The target is a putative quinol monooxygenase from Exiguobacterium, and the binder is a nanobody, numbered here sequentially along its chain.

Target sequence: MKMYALIGKLVTRSGNRDKLVSILSEAAKEVGGIAGCEAYRVHVSLDEPDTVFVYEVWKSEETHQASLTIPEVKAYIDQARPILENVERIATLELRS
Starting binder sequence: DVQLVESGGGLVHPGGSLRLSCAASGRTSRIDSTGWFRQAPGKDREFVAAITRLFILTYYADSVQGRFTISRDNDKNSVYLQMNSLKPEDTAVYYCAASRRESLNVPVEEYDYWGRGTQVTVSS

Here is the predicted structure of the unmutated complex.
């Protein structure tokens, strides 16, 4: 079984990095309980201010896409939206080990 | 394979309004940004507006800011461009485009999928 992984880069409006980390850490607890989610890890950039990375592993791309329609997930997205300057999916990956 | 189909173009008087639609079909799970571009005769294709799928972030060209609104209906896999206070200089073929990147700063060459375009004509 080849699992689907991705790395997301989230840039906040100035001074909002820790607020975003708080939102995403709560989301990680909820998302970790979703069928098909194998990992959800939140990271702050050591190199770029106001920048957060998320590493996610899912059983399939389809299970990841389905998670985005879950009301609790949508609520966390809505909380993050006002403090975000940009979001980018910088890598999509196939887990091999 | 993704297909984009624009609709809603037409002829309107200056000051009028039009709503463009971009319906996506096929393997749409990889689309993270959708944008509108326009091309007038003899000019280069120019950016109009973009919207991201996940966080619903929007960005507009300065020339349309405050007059155009981009929106998204995930249930219909559709993106809309509401165009108000139309001017003759808005006359162009409008193209819907989609990218695999969830970013507002997607260069035109990073848009992977394009529609055939819909004509908008603003004339008295």
């Amino acid at each position: 079984m080849k699992m689907y992984a991705l790395i997301g880069k989230l840039v906040t409006r100035s001074g909002n990095r820790d607020k975003l980390v708080s939102i995403l850490s709560e989301a990680a607890k909820e998302v970790g309980g979703i069928a098909g989610c194998e990992a959800y890890r939140v990271h702050v950039s050591l190199d770029e201010p106001d920048t957060v990375f998320v590493y996610e592993v899912w059983k399939s791309e389809e299970t990841h896409q389905a998670s985005l329609t879950i009301p609790e997930v949508k609520a966390y997205i809505d909380q993050a939206r006002p403090i975000l300057e940009n979001v980018e999916r910088i890598a999509t990956l196939e887990l091999r080990s | 394979d993704v297909q984009l189909v624009e609709s809603g173009g037409g002829l309107v008087h200056p000051g009028g309004s039009l709503r463009l639609s971009c319906a996506a079909s096929g393997r749409t799970s990889r689309i993270d940004s959708t944008g509108w571009f326009r091309q007038a005769p003899g000019k280069d294709r120019e950016f109009v507006a973009a919207i991201t799928r996940l966080f619903i972030l929007t960005y507009y060209a300065d020339s349309v800011q405050g007059r155009f609104t981009i929106s998204r209906d995930n249930d219909k896999n559709s993106v809309y461009l509401q165009m108000n206070s139309l001017k003759p200089e808005d006359t162009a073929v409008y193209y819907c485009a989609a990218s695999r990147r969830e970013s507002l700063n997607v260069p035109v060459e990073e848009y992977d999928y394009w529609g055939r375009g819909t004509q908008v004509t603003v004339s008295s």

Everything said below about structure or binding is a model's prediction, not a laboratory finding.

What does the swap of glutamate 102 to leucine, in the nanobody's third binding loop (CDR3), do to the predicted binding strength?

Result: Predicted binding strength increases. For the starting design the model settles on no reliable pose, so the role of Glu102 there cannot be described. With the swap a pose emerges, and the binder's Leu102 lies against Val87, Glu88 and Arg89 of the target. A likely reason is that an apolar side chain suits Val87 better than a charged one. Leucine 102 is kept, and this mutant becomes the working design.

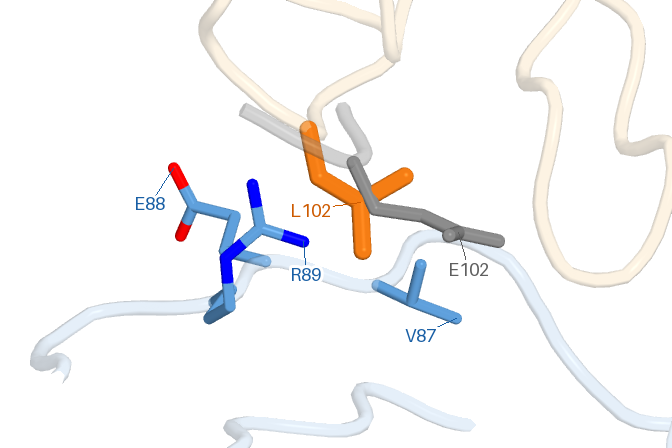
Binder residue 102 changed from glutamate (gray) to leucine (orange), near target residues Val87, Glu88 and Arg89 (blue). Throughout, dashed lines are the polar contacts of just the one model drawn; the text follows the consensus of the predictions, so the two can differ.

Would the nanobody bind better or worse after leucine 57 to valine, a swap in the second binding loop (CDR2)?

Result: Worse, and by a large margin, the model predicts. In the working design, the binder's Leu57 rests on the target's Leu84, Asn86 and Val87. With valine there, the model no longer finds a dependable pose, so no new contacts can be read. Both side chains are apolar, so polarity does not account for the drop, and the old contacts do not explain it either. Leucine 57 stays.

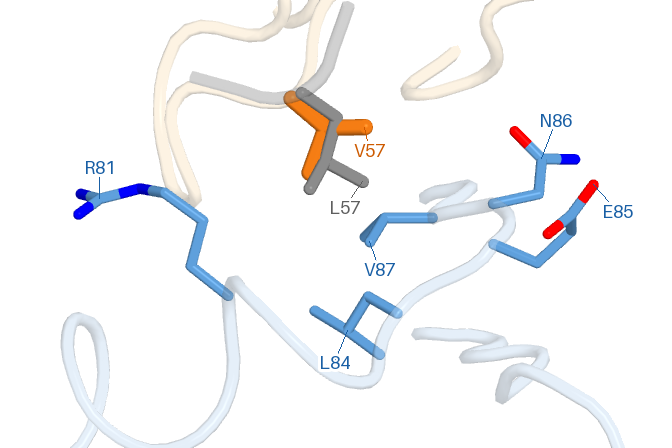
Binder leucine 57 to valine, with target residues Arg81, Leu84, Glu85, Asn86 and Val87.

Is predicted binding to the target lower or higher after leucine 57 to isoleucine, at the same CDR2 position?

Result: Lower, again by a large margin. The contacts at stake are the same, Leu84, Asn86 and Val87 of the target, and once more the predicted complex loses its definition. Isoleucine is as large and as apolar as leucine, so neither size nor polarity explains the result. The prediction suggests only that this position is sensitive in the present setting. The working design is unchanged.

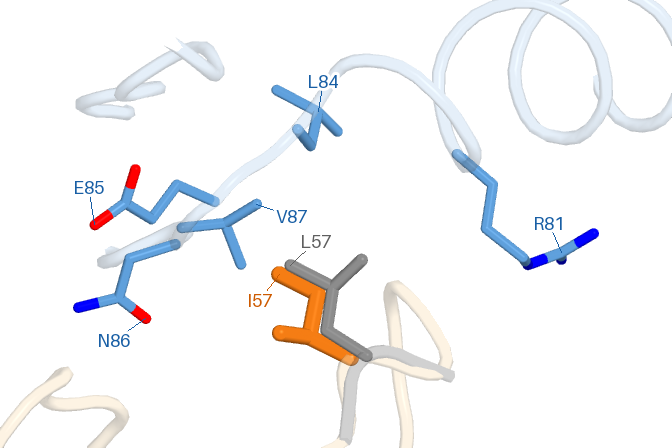
Binder leucine 57 to isoleucine, laid onto the earlier design's pose, with target residues Arg81, Leu84, Glu85, Asn86 and Val87.

Would phenylalanine 55 to histidine in CDR2, made together with arginine 101 to proline and leucine 104 to glutamine in CDR3, be a gain or a loss for binding?

Result: A loss, and a large one by prediction. In the working design, the binder's Phe55 sits among the target's Leu10, Ile77, Ala80, Leu84 and Val87, while its backbone hydrogen-bonds to Arg81. Arg101 forms a salt bridge with Glu88, and Leu104 touches Asn86 and hydrogen-bonds to it through its backbone. The triple mutant has no trustworthy pose. Histidine is more polar than phenylalanine, which probably suits that greasy pocket less well, but the three swaps cannot be separated. None is kept.

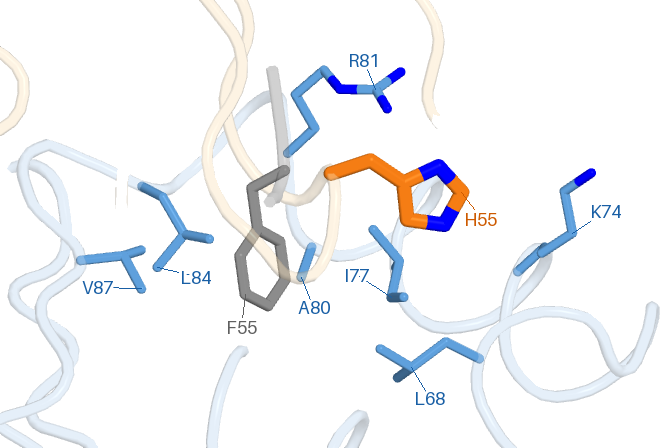
Binder phenylalanine 55 to histidine, with target residues including Leu68, Ile77, Ala80, Arg81, Leu84 and Val87.

Where does the mutant with aspartate 32 to isoleucine in CDR1, arginine 53 to proline and phenylalanine 55 to tyrosine, both in CDR2, land relative to the working design?

Result: Far below it, according to the model. The binder's Asp32 forms a salt bridge with the target's Arg89, and Phe55 fills the apolar pocket just described. Arg53, by contrast, sits near Arg89 with the same charge, an arrangement that offers no attraction. The mutant's position on the target is left unresolved. Isoleucine cannot pair with Arg89 as aspartate does, which may contribute, though the shares of the three swaps remain unknown. The working design carries on as before.

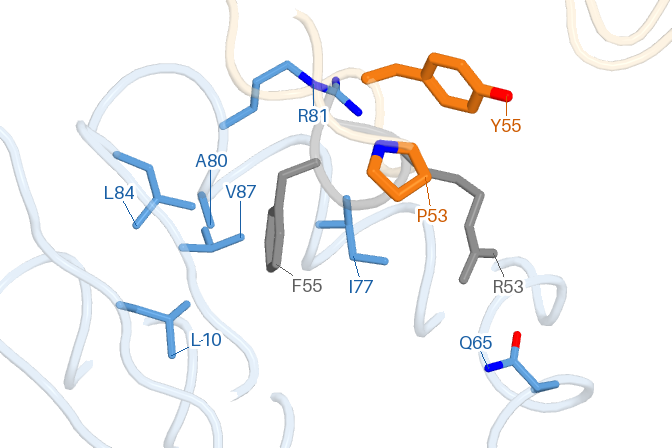
Binder phenylalanine 55 to tyrosine and arginine 53 to proline, laid onto the earlier design's pose, with target residues including Leu10, Gln65, Ile77, Ala80 and Leu84.

When you have a moment, how does the mutant with arginine 53 to leucine in CDR2, and arginine 100 to tyrosine and arginine 101 to glutamate in CDR3, compare with the working design in predicted affinity?

Result: It falls far short. Before the swaps, the binder's Arg53 is close to the like-charged Arg89, Arg100 only grazes Arg89, and Arg101 holds a salt bridge with the target's Glu88. Afterwards there is no pose clear enough to interpret. Glutamate 101 would replace an attraction to Glu88 with a repulsion, a plausible factor, but no single swap can be blamed. All three are dropped.

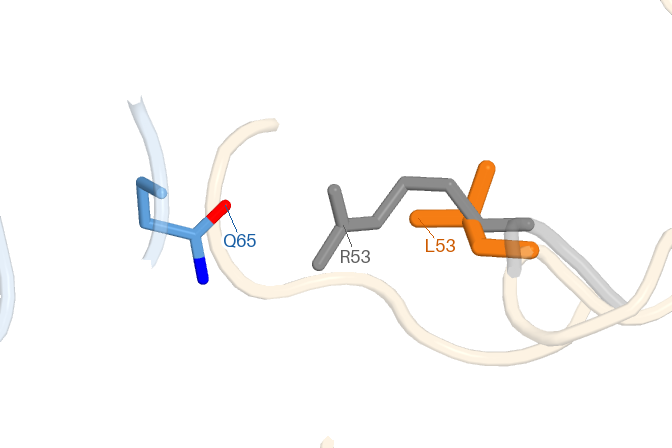
Binder arginine 53 to leucine, laid onto the earlier design's pose, with target residue Gln65.

What happens to predicted binding strength when leucine 54 becomes asparagine and isoleucine 56 becomes valine, both in CDR2, along with leucine 104 to serine in CDR3?

Result: It decreases sharply. In the working design, Leu54 of the binder rests on the target's Ile77, Ile56 has only slight contact with Arg81, and Leu104 meets Asn86 with both its side chain and a backbone hydrogen bond. The triple mutant gives no stable picture of the complex. Asparagine is polar where Leu54 meets an apolar neighbor, a possible cost, yet the swaps were not tested apart. The working design stands.

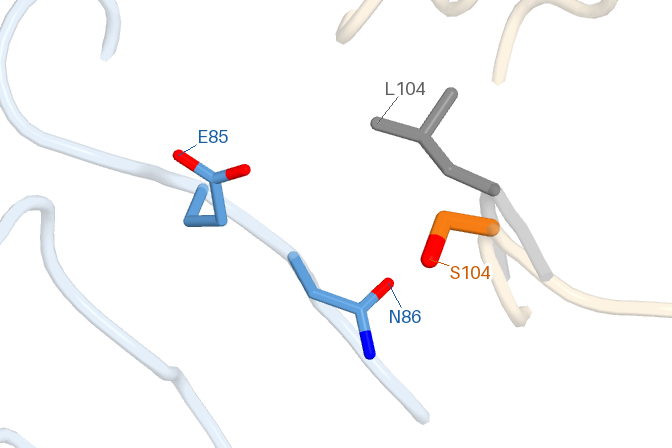
Binder leucine 104 to serine, with target residues Glu85 and Asn86.

Would the nanobody bind better or worse after isoleucine 56 to glutamate in CDR2?

Result: Better, the model predicts. The listed contact hardly changes: the binder's residue 56 touches the target's Arg81 only lightly both before and after. The contacts alone therefore do not explain the gain. A reasonable inference is that a negative side chain is more at home than an apolar one beside the positive Arg81. Glutamate 56 is kept, so the working design now carries it together with leucine 102.

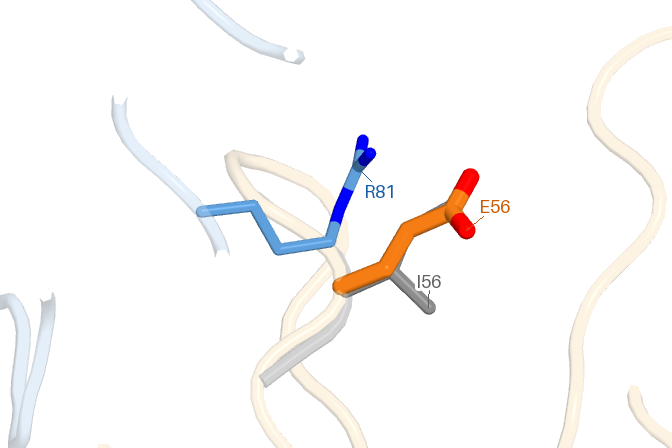
Binder isoleucine 56 to glutamate, with target residue Arg81.

Is predicted binding lower or higher after arginine 53 to leucine and leucine 57 to glycine, both in CDR2, combined with serine 103 to glutamine in CDR3?

Result: Lower, by a wide margin. In the updated working design, the binder's Arg53 makes a hydrogen bond to the target's Gln65. Leu57 covers Leu84, Asn86 and Val87, and Ser103 lightly meets Asn86, Val87 and Glu88. The mutant's binding mode cannot be pinned down. Glycine has no side chain with which to cover the surface Leu57 reaches, probably a handicap, although the other two swaps may matter as well. Nothing is carried forward.

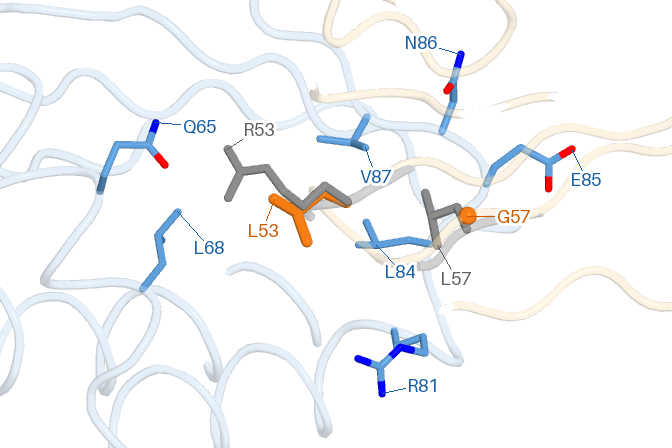
Binder leucine 57 to glycine and arginine 53 to leucine, laid onto the earlier design's pose, with target residues including Gln65, Leu84, Asn86 and Val87.

Would leucine 102 to glutamate in CDR3, which restores the starting residue while leaving glutamate 56 in place, be a gain or a loss for binding?

Result: A loss, predicted to be large. The binder's Leu102 touches Val87, Glu88 and Arg89 of the target and shares a backbone-to-backbone hydrogen bond with Arg89. Glu102 keeps only the Val87 contact. Elsewhere, Leu54 gains contact with Leu68 while Leu104 loses Asn86. The charged side chain is probably a poorer partner for Val87 than leucine is. As this is a single swap, the drop belongs to position 102, and leucine stays.

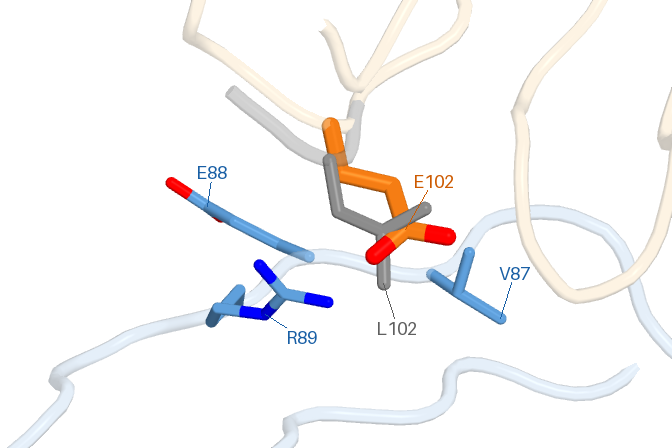
Binder leucine 102 to glutamate, with target residues Val87, Glu88 and Arg89.

Where does the mutant with threonine 34 to serine in CDR1, and arginine 53 to lysine and leucine 57 to valine in CDR2, land relative to the working design?

Result: Above it, by prediction. Residue 34 has no lasting contact with the target in either version. Lys53 gives up Arg53's hydrogen bond to Gln65, while Val57 keeps Leu84, Asn86 and Val87 and adds Glu85. The binder's Glu56 now forms a salt bridge with the target's Arg81, though Leu104 loses its backbone hydrogen bond to Asn86. That pairing of opposite charges may help, but the gain cannot be assigned to any one swap. Valine 57 fared badly alone, when isoleucine still occupied position 56. All three swaps join the working design.

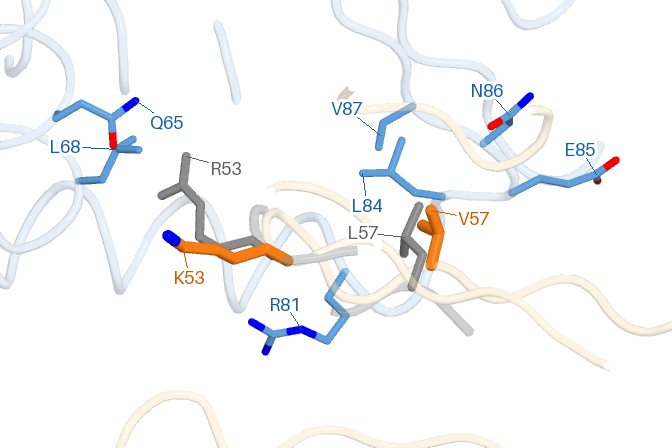
Binder leucine 57 to valine and arginine 53 to lysine, with target residues including Gln65, Arg81, Leu84, Glu85, Asn86 and Val87.

When convenient, how does the mutant with serine 103 to tyrosine in CDR3 compare with the working design in predicted affinity?

Result: It falls well short. The binder's Ser103 rests against the target's Glu88, and Tyr103 reaches both Glu88 and Asn86. Leu104, through its backbone, and Asn105 each gain a hydrogen bond to Asn86, while Val57 loses touch with that residue. On paper the mutant has more contacts, so they do not explain the drop. Tyrosine's much greater bulk may carry a cost that the contacts do not show. Serine 103 remains.

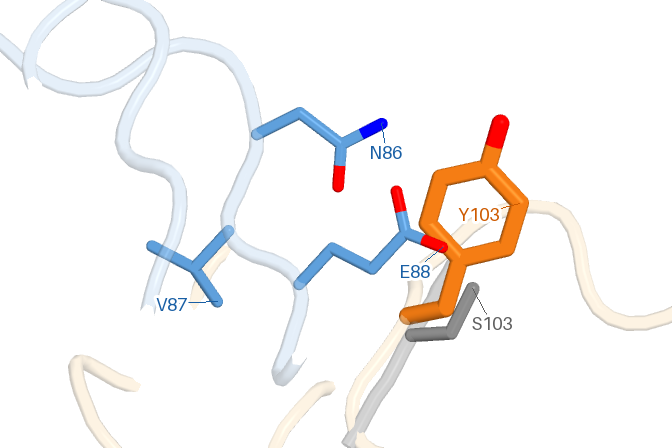
Binder serine 103 to tyrosine, with target residues Asn86, Val87 and Glu88.

What do arginine 30 to phenylalanine in CDR1, and leucine 104 to threonine and asparagine 105 to histidine in CDR3, do together to predicted binding strength?

Result: Binding strength is expected to decrease, though less drastically than in many of the mutants above. The binder's Arg30 has a faint contact with the target's Glu61, and Phe30 has none that lasts. Thr104 exchanges Leu104's packing against Asn86 for hydrogen bonds to it, one of them from the backbone. Residue 105 touches Asn86 slightly in both versions. Losing a positive charge near Glu61 may play a part, but the swaps came as a set. The working design is retained.

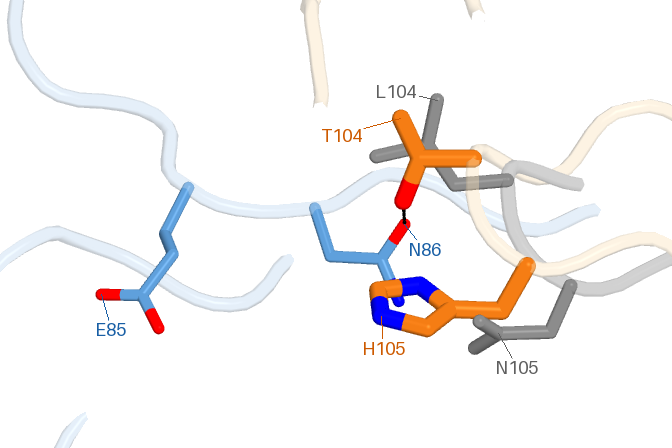
Binder leucine 104 to threonine and asparagine 105 to histidine, with target residues Glu85 and Asn86.

Would the nanobody bind better or worse after threonine 52 to tyrosine and threonine 58 to serine in CDR2, plus leucine 104 to serine in CDR3?

Result: Much worse, in the model's estimate. The binder's Thr52 lies against the target's Val87, Thr58 has a marginal contact with Glu85, and Leu104 leans on Asn86. No firm placement of the mutant emerges, so the replacements' contacts are unknown. Tyrosine is far larger than threonine and may crowd the space near Val87, but the combined test cannot confirm it. The three swaps are set aside.

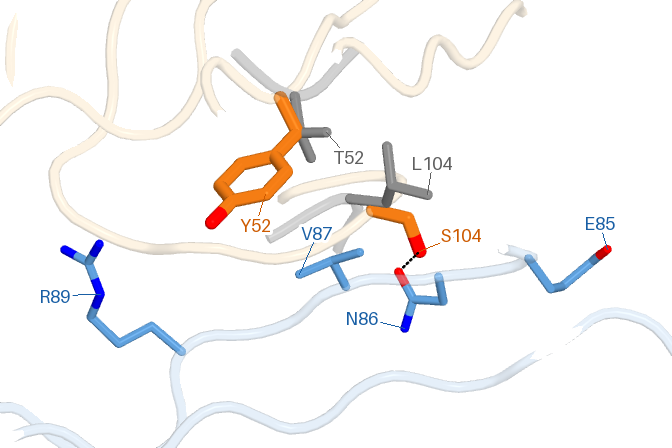
Binder leucine 104 to serine and threonine 52 to tyrosine, with target residues Glu85, Asn86, Val87 and Arg89.

Is predicted binding lower or higher after arginine 100 to glutamate in CDR3?

Result: Lower, though not by one of the largest margins. Residue 100 of the binder hydrogen-bonds to the target's Arg89 through its backbone, and that bond survives the swap. The one listed loss is elsewhere, where Val57 gives up its contact with Glu85. The contacts do not make clear why reversing the charge at position 100 should matter. Arginine 100 stays.

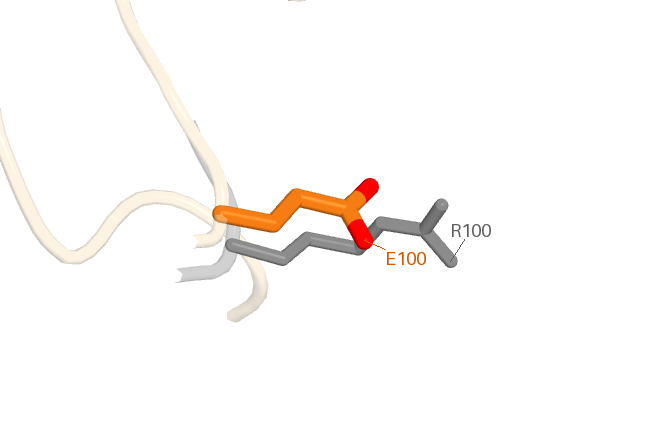
Binder arginine 100 to glutamate, with no target residue close enough to be drawn.

Would arginine 30 to tyrosine and aspartate 32 to glutamate in CDR1, with threonine 52 to isoleucine in CDR2, be a gain or a loss for binding?

Result: A loss, and a large one by prediction. Much of the interface persists: Glu32 keeps the salt bridge to the target's Arg89, and Ile52 still lies against Val87. Tyr30 loses Arg30's slight contact with Glu61, Leu54 gains Leu68, and Val57 loses Asn86. These modest changes do not explain so big a drop, and the swaps cannot be told apart. The working design is not altered.

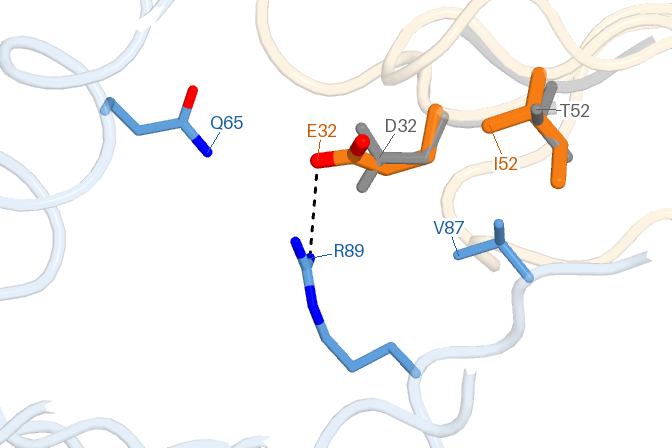
Binder aspartate 32 to glutamate and threonine 52 to isoleucine, with target residues Gln65, Val87 and Arg89.

Where does the mutant with aspartate 32 to lysine in CDR1, and phenylalanine 55 to tryptophan and threonine 58 to methionine in CDR2, land relative to the working design?

Result: Far below it, the model predicts. Trp55 preserves every contact of Phe55, including the backbone hydrogen bond to the target's Arg81. Lys32, however, loses the salt bridge with Arg89 and merely brushes Arg89 and Gln65. Met58 loses the slight touch on Glu85, Leu54 shifts from Ile77 to Leu68, Glu56 loses its salt bridge with Arg81, and Val57 loses Asn86. Lysine facing Arg89 sets like charges together, a likely contributor within this group. None of the swaps is adopted.

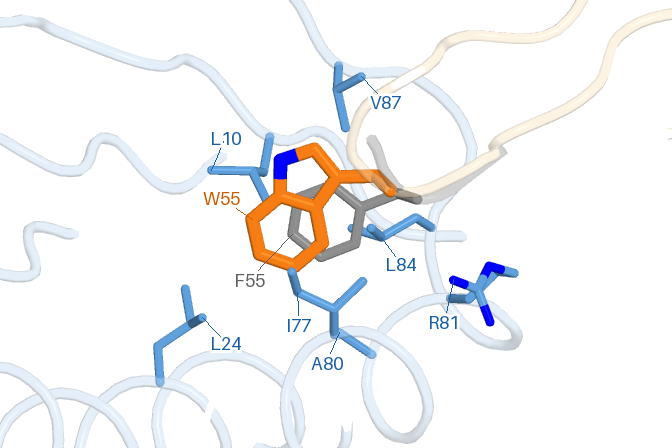
Binder phenylalanine 55 to tryptophan, with target residues including Leu10, Ile77, Ala80, Arg81, Leu84 and Val87.

And how does the mutant with arginine 30 to serine and aspartate 32 to glutamate in CDR1, and leucine 104 to isoleucine in CDR3, compare with the working design in predicted affinity?

Result: It falls short, by a moderate rather than a large margin. Glu32 again keeps the salt bridge to the target's Arg89, and Ile104 keeps Asn86 while adding a backbone hydrogen bond to it. Against that, Ser30 loses the light contact with Glu61, Val57 loses Asn86, and Arg100 loses its backbone hydrogen bond to Arg89. Serine lacks the positive charge that arginine offers Glu61, a possible factor, but the swaps are not separable. The working design remains in place.

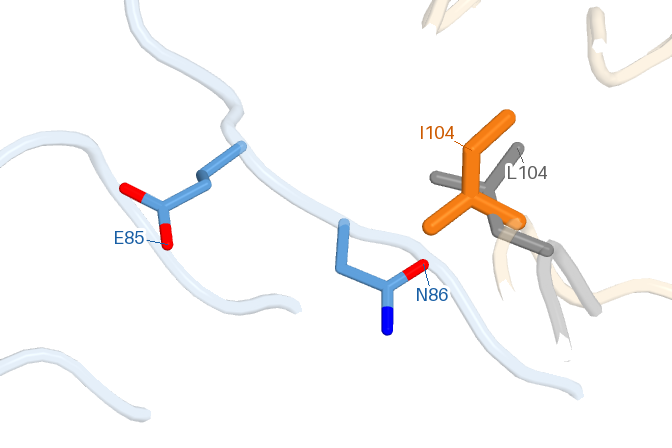
Binder leucine 104 to isoleucine, with target residues Glu85 and Asn86.

The best design overall is therefore the working design with serine 34, lysine 53, glutamate 56, valine 57 and leucine 102. It is predicted to bind far better than the starting nanobody, and its modelled interface is well defined.

Final binder sequence: DVQLVESGGGLVHPGGSLRLSCAASGRTSRIDSSGWFRQAPGKDREFVAAITKLFEVTYYADSVQGRFTISRDNDKNSVYLQMNSLKPEDTAVYYCAASRRLSLNVPVEEYDYWGRGTQVTVSS

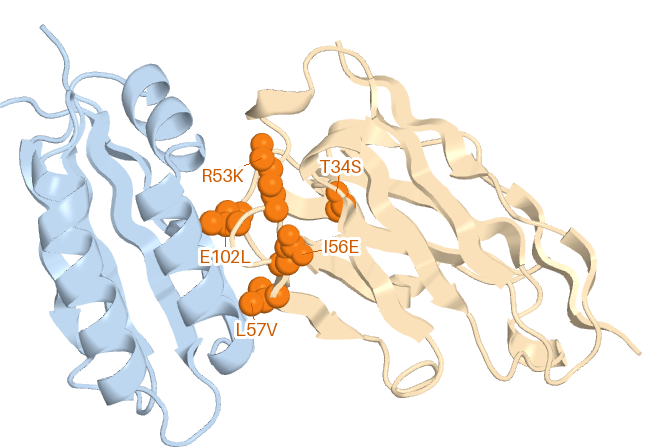
The whole final complex, with the target in pale blue, the binder in pale orange, and the side chains that differ from the start as orange spheres.

What does this target want from a binder? The predictions favor an apolar core flanked by matched charges. At position 55, phenylalanine fills the pocket of Leu10, Ile77, Ala80, Leu84 and Val87. Histidine, tyrosine and tryptophan all appear in losing mutants, but always with other swaps. Leucine 102 has the clearest support: installing it helps, and reverting it to glutamate hurts. Leucine 54 and leucine 104 add apolar contacts, and no replacement tried at either belongs to a winning mutant, though none was tested alone.

For charge, the predictions favor an acid at position 56 near Arg81 and an acid at position 32 facing Arg89. Glutamate at 32 keeps the salt bridge, yet both mutants carrying it fare worse for reasons that remain mixed. Arginine suits position 100, where glutamate alone is unfavorable, and arginine 30 may help near Glu61, although its swaps were never isolated.

Position 57 depends on its surroundings. Valine fails beside isoleucine 56 but belongs to the best design beside glutamate 56, with serine 34 and lysine 53 also present. At position 103, small serine is favored over tyrosine, and at 52 threonine remains the safer choice. What to avoid, then, is a charged side chain against Val87, a positive one facing Arg89 from position 32, and bulk at 103, even when it seems to add contacts.